A methionine sits at the heart of this site on the target, a VapC45 PIN-like domain-containing protein from Alphaproteobacteria. Around it lies a mostly helical surface of isoleucines, alanines and glycine, with charged residues at the rim. The starting design, a 63-residue minibinder, lays two helices across it. All structures and effects on binding described here come from computational prediction, with no laboratory measurement behind them.

Target: MRVRADEHIAPAIVQAIGEIAASDGFELTSVLVEGFGGSTDVHWITAFAKDGGHAILTADTDFLKQPPQVQAVERTGLKVIHLPSGWANASRAIQAGHLMIWWRRIEEQLSAMKPRECFTTPFSVNDAAPLRKVAIDFQAMGKKAKKANRVGRSASR

Starting binder: SSEKRRELYNKMVEKFRKAFNELFKDLEEGGDYDEKTEELMKKLEELLEEFLELVEELKKKRR

Predicted complex (target, then binder):
């Protein structure tokens, strides 16, 4: 199971989880360490899936609100783990501790979930609680993406 | 080394869990950010530094 963390998760935290917490059969890498710094989300998601990647770990609170990102998930079939609201605003110590506590549950969820599904971790220390499924409206996001693409072409910018 | 890595991971998880429980208990009882909250945040920062140092040691042994 190959998991890629987006640029909103500090590379030092991603590397630490990958070195100490990741079980055999799991790999966690950072988009920034893999040389995709400055790439659009669509670009690195597409490249990652083509290279045999399985899942995204994101702390971007707007990720599921961005039609291009949602369309990329639909096209690639990647699984999504979304860190909870407020996580990105917490200190690095809280971020690291939360991921450390929840990583085993994230692995269990990744093994059980289907392609294109999204689950979010609770922002708590009670790692016996289940991750929560987040619904993705791919049809609605597809309509928004088509509308945005026409506006972008018309603006010629 | 895999067993040792698992043991280190479990120990760090418990240290973080204990530190978080202390912080959340303090916030429930006091309600506001105060001197005790600042002390607990410093403990968390020290724990992060310990964690990153441990990871660097593990990386060196694997090389």
């Amino acid at each position: 199971m190959r998991v890629r963390a987006d640029e909103h998760i500090a590379p030092a935290i991603v590397q630490a989880i990958g070195e100490i917490a990741a079980s055999d059969g799991f790999e966690l890498t950072s988009v920034l360490v893999e040389g995709f710094g400055g790439s659009t989300d669509v670009h690195w998601i597409t490249a990652f899936a083509k290279d045999g990647g399985h899942a995204i770990l994101t702390a971007d609170t707007d990720f599921l609100k961005q039609p291009p990102q949602v369309q990329a998930v639909e096209r690639t079939g990647l699984k999504v783990i979304h860190l909870p609201s407020g996580w990105a605003n917490a200190s690095r110590a809280i971020q690291a501790g939360h991921l450390m506590i929840w990583w085993r549950r994230i692995e269990e969820q990744l093994s059980a979930m289907k392609p294109r599904e999204c689950f979010t971790t609770p922002f708590s220390v009670n790692d016996a609680a289940p991750l929560r499924k987040v619904a993705i409206d791919f049809q609605a996001m597809g309509k928004k993406a088509k509308k945005a693409n026409r506006v972008g072409r018309s603006a010629s910018r | 080394s895999s067993e040792k890595r698992r043991e280190l991971y479990n120990k760090m998880v418990e240290k973080f869990r204990k530190a978080f429980n202390e912080l959340f208990k303090d916030l429930e009882e006091g309600g506001d950010y105060d001197e005790k909250t600042e002390e607990l945040m410093k403990k968390l920062e020290e724990l992060l530094e310990e964690f990153l140092e441990l990871v660097e040691e593990l990386k060196k042994k694997r090389r």

Each round makes one change to the template, meaning the best design so far.

The first round is L48V, in the binder's second helix, where leucine rests against target R92 and A93. Put simply, the binder is predicted to stick about as tightly as before, and the template stays. Valine keeps A93 and lets go of R92, which forms a salt bridge with binder E49 instead. A shorter nonpolar side chain seems to suffice.

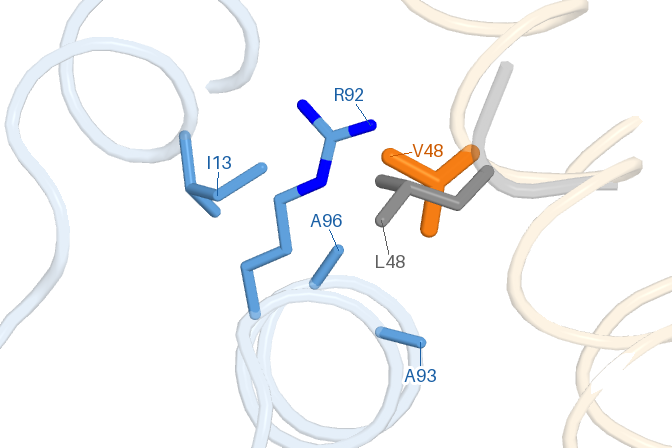
L48V beside target R92, A93 and A96, with the old side chain gray, the new one orange and target residues blue. Only one of the repeated predictions is pictured each time, with dashes for its possible hydrogen bonds; a bond that most other predictions lack is treated as absent in the text.

Further along that helix, V55L replaces a valine touching target A16, E19 and I20. Here, predicted binding gets far worse. Leucine reaches target Q15 but loses I20, as does binder L54. The longer side chain may push this end of the helix off its hydrophobic footing, and valine is retained.

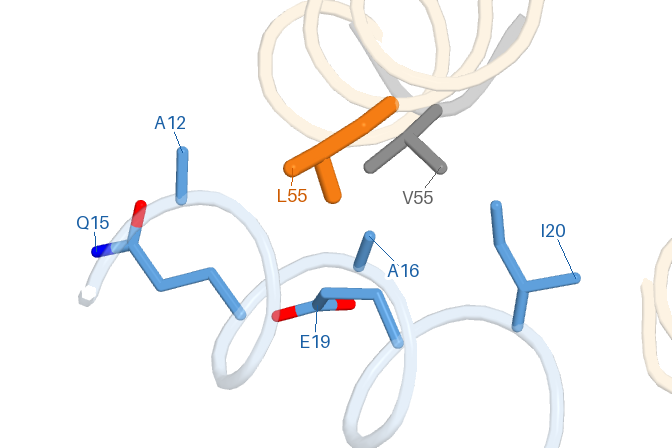
V55L with target Q15, A16, E19 and I20.

F16V, in the first helix, removes a ring that lies over target G97, M100 and I101. With this change, the binder is expected to bind far less avidly, and F16 stays. No reliable bound arrangement emerges. Because glycine has no side chain, G97 probably leaves a hollow that phenylalanine fills and valine cannot.

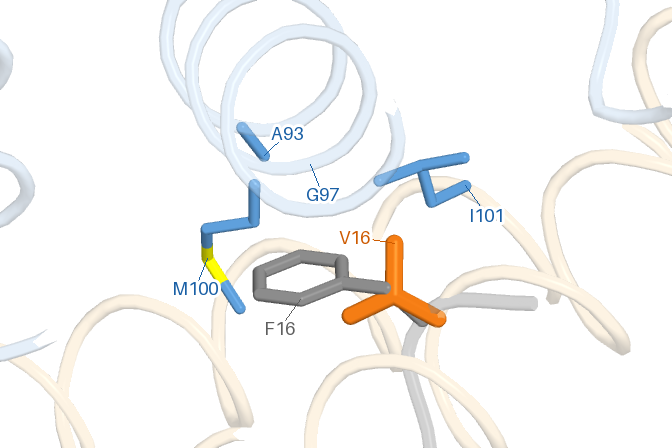
F16V with target G97, M100 and I101.

F51Y adds a hydroxyl to a second-helix ring seated among target A16, I20, A96 and M100. In short, the change makes the modelled binder stick less tightly, and it is dropped. Tyrosine hydrogen-bonds to the backbone of A16 but loses A96, while binder F16 loses target M100. The likely trouble is crowding, which the new bond does not repay.

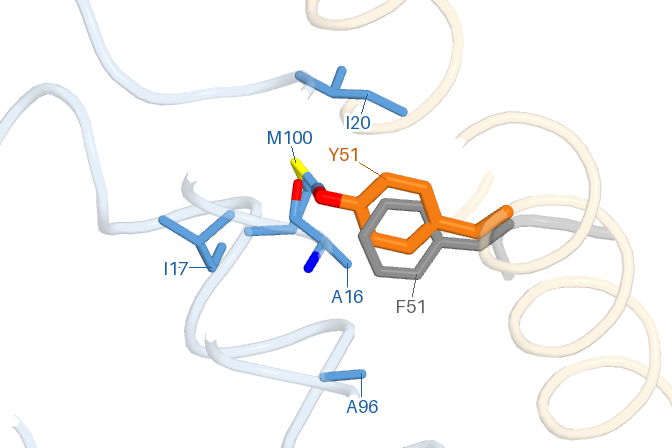
F51Y among target A16, I20, A96 and M100.

L48D puts an acid in place of the leucine that meets target R92 and A93. When it comes to this change, computed binding gets far worse, and leucine remains. The binder can no longer be placed with confidence. Since valine is tolerated, the cost probably lies in partly burying a charge, even with an arginine nearby.

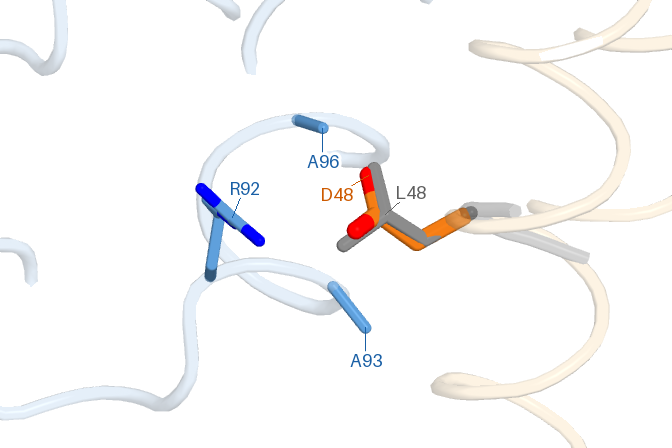
L48D beside target R92, A93 and A96.

R5K, near the start of the first helix, exchanges an arginine that leans on target I20. With lysine, the binder may well bind much as before, by the prediction, so the template is unchanged. Lysine trades that contact for a hydrogen bond to the backbone of target E19. Either long, positive side chain appears to suit this edge.

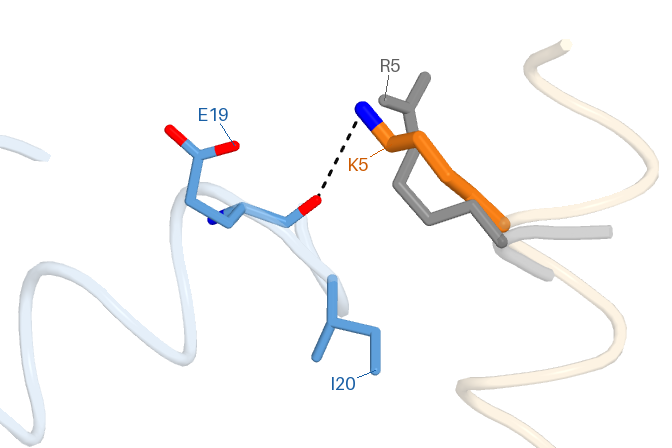
R5K with target E19 and I20.

L8I reshapes a first-helix leucine that only grazes target I20. Simply put, the predicted grip is about the same, and L8 stays. Isoleucine settles against I20 while binder L54 loses touch with it, so gain and loss may cancel.

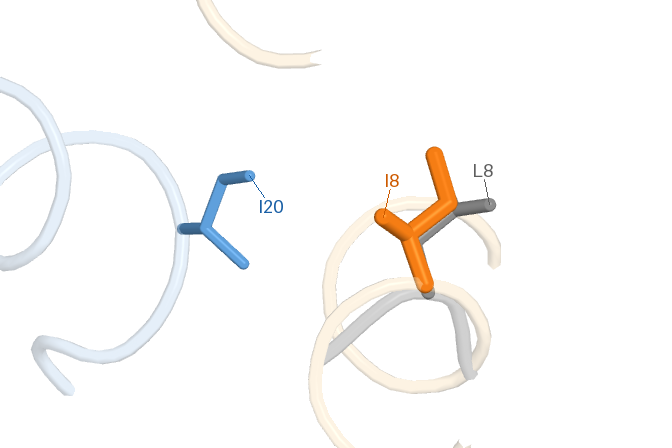
L8I next to target I20.

F24K puts a charge late in the first helix, where the ring touches V125 in a target loop. Modelled binding stays about where it was, and the change is not adopted. Lysine finds no lasting partner, while binder Y9 gains a hydrogen bond to the backbone of target R104. The ring's contact looks dispensable, and lysine can presumably turn toward water.

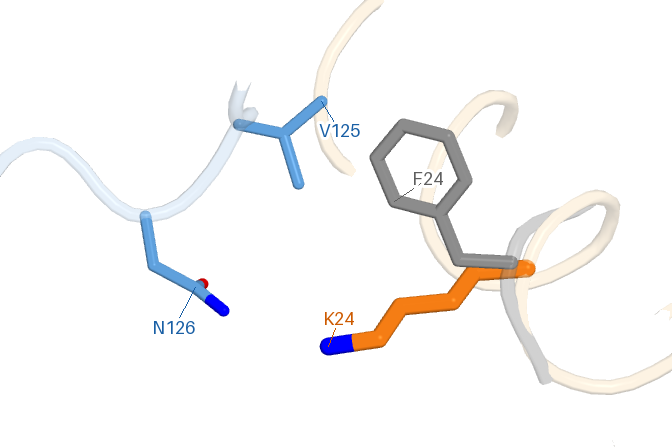
F24K near target V125 and N126.

N10P replaces a first-helix asparagine that hydrogen-bonds to target R104. With proline, the binder is expected to bind about as avidly, and the template holds. Proline makes no stable target contact, but binder R6 moves away from the like charge of R104 and binder F24 picks up target F123. These shifts may offset the lost bond, though they do not explain why a helix-breaking residue costs so little.

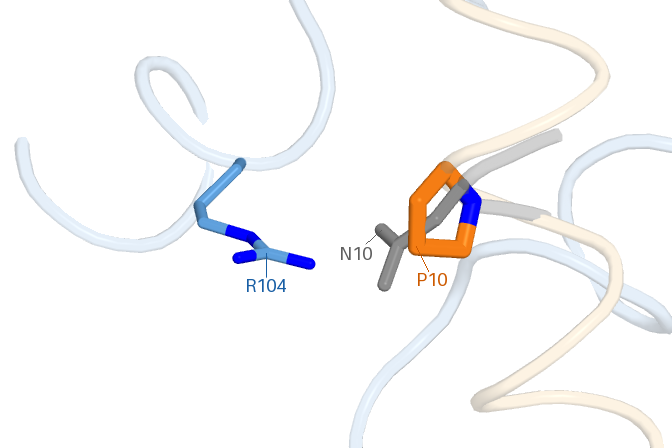
N10P next to target R104.

One turn along, V13P replaces a valine nestled against target M100 and I101. In plain terms, the change is predicted to make the binder stick far less tightly, and it is discarded. No dependable complex is found. Proline lacks the backbone hydrogen that a helix uses for bonding, and it may distort a stretch that has to fit the target closely.

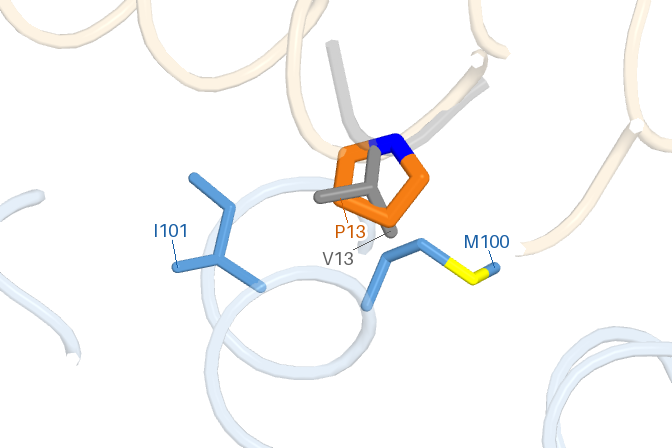
V13P with target M100 and I101.

F51A strips away the ring that contacts target A16, I20, A96 and M100. Now predicted binding gets better, and this design becomes the template. Alanine only brushes I20 and M100, and binder R5 leaves I20, but binder L52 gains target A12 and binder V55 gains target Q15. Taken with the tyrosine result, this suggests that bulk here keeps the second helix from settling onto the target.

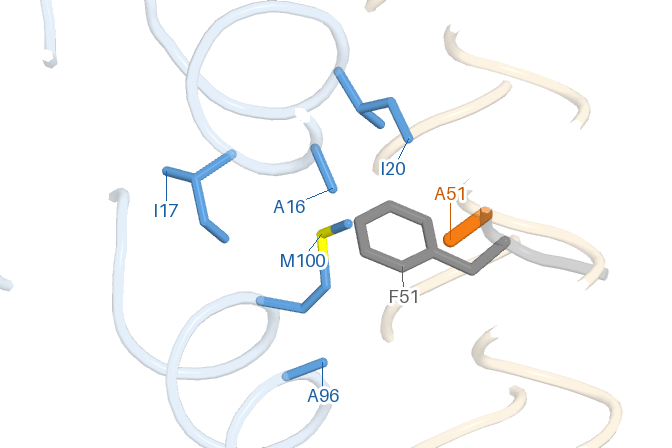
F51A among target A16, I20, A96 and M100.

On that template, V13G removes the side chain touching target M100 and I101. With glycine, the binder is expected to bind far less avidly, so valine stays. The prediction offers no trustworthy placement. Glycine and proline both disfavor helices and both give up valine's fit, so either effect could account for the two results.

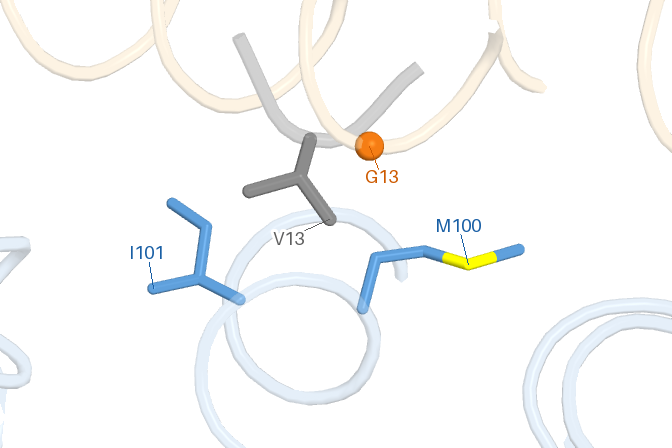
V13G with target M100 and I101.

F20M changes a first-helix ring that meets target I94, G97, I101 and V125. Put simply, the modelled binder sticks more tightly, and F20M joins F51A in the template. Methionine keeps G97 and V125, gives up both isoleucines and adds target H98. Binder N21, L23 and F24 gain target V125, I94 and S124 respectively, although binder R17 loses its hydrogen bond to the V125 backbone. A slimmer side chain probably lets its neighbors come closer.

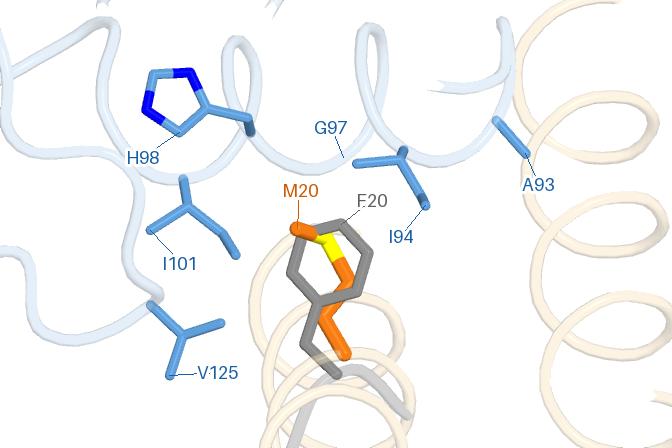
F20M among target I94, G97, H98, I101 and V125.

Y9H alters a first-helix tyrosine that lies against target I20, A21, M100 and R104 and hydrogen-bonds to the M100 backbone. As for predicted binding, it stays roughly level, and tyrosine is kept. Histidine preserves the backbone bond and most of the packing, and meets R104 through a hydrogen bond. Either ring seems able to combine packing with a polar contact.

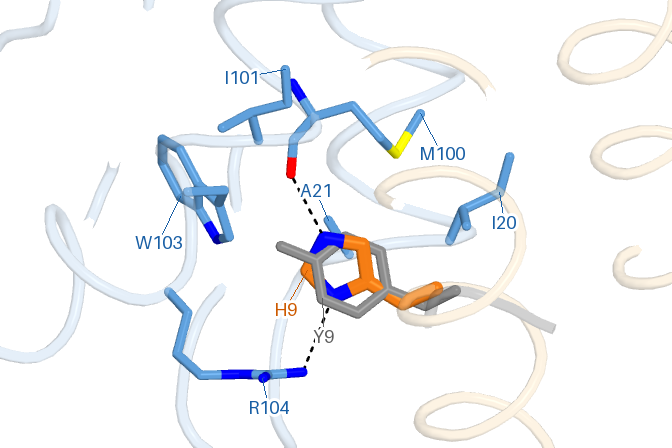
Y9H with target I20, A21, M100 and R104.

K59Q neutralizes a lysine near the end of the second helix, which in this template only skims target Q15 and E19. With glutamine, the computed binder may well bind as before, and the template stands. Glutamine rests against E19, suggesting that a positive charge is not needed here.

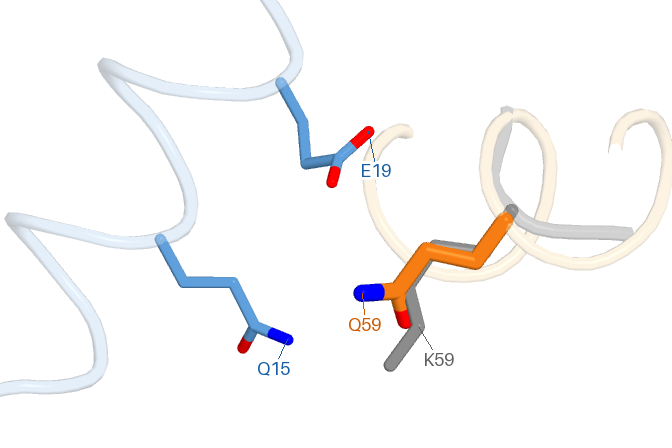
K59Q beside target Q15 and E19.

M20I puts a branched side chain in place of the methionine touching target G97, H98 and V125. In short, the binder is predicted to stick about as tightly, so methionine stays. Isoleucine holds G97 and V125 without H98. Binder R17 regains its backbone bond, binder N21 loses V125, and binder F24 shifts from target S124 and V125 to F123. A nonpolar side chain smaller than phenylalanine seems to matter more than the H98 contact.

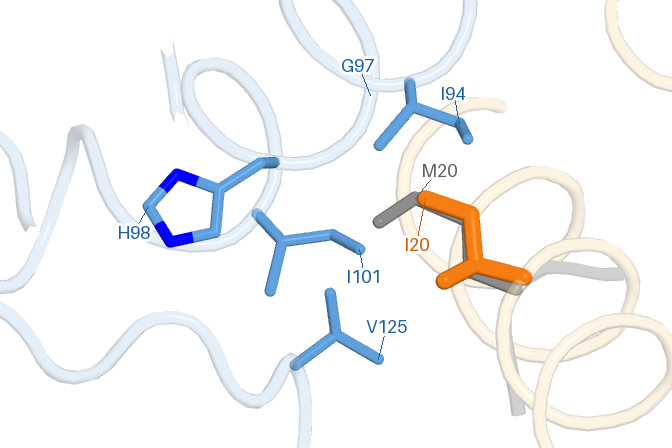
M20I among target G97, H98 and V125.

The best design overall carries F51A and F20M. It is predicted to bind far better than the starting binder, and its interface is modelled with confidence.

Final binder: SSEKRRELYNKMVEKFRKAMNELFKDLEEGGDYDEKTEELMKKLEELLEEALELVEELKKKRR

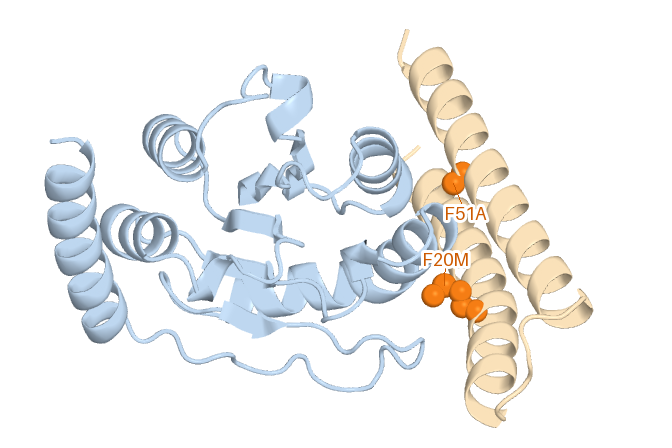
The whole final complex, with the target pale blue, the binder pale orange and the side chains changed by F20M and F51A as orange spheres.

The predictions favor a binder whose first helix covers target G97, M100 and I101 with well-fitted nonpolar side chains. On the binder, that means a large ring at 16, valine at 13, a hydrogen-bonding ring at 9, and methionine or isoleucine at 20, reaching toward target V125. The second helix fares best with modest side chains: alanine at 51, valine at 55 against target A16 and I20, and leucine or valine at 48 against target A93.

Binder positions 5, 8, 10, 24 and 59 each tolerate the one substitute tried, without a predicted gain. What the predictions discourage is shrinking 16 to valine, placing proline or glycine at 13, putting an acid at 48, lengthening 55, or filling 51 with an aromatic ring.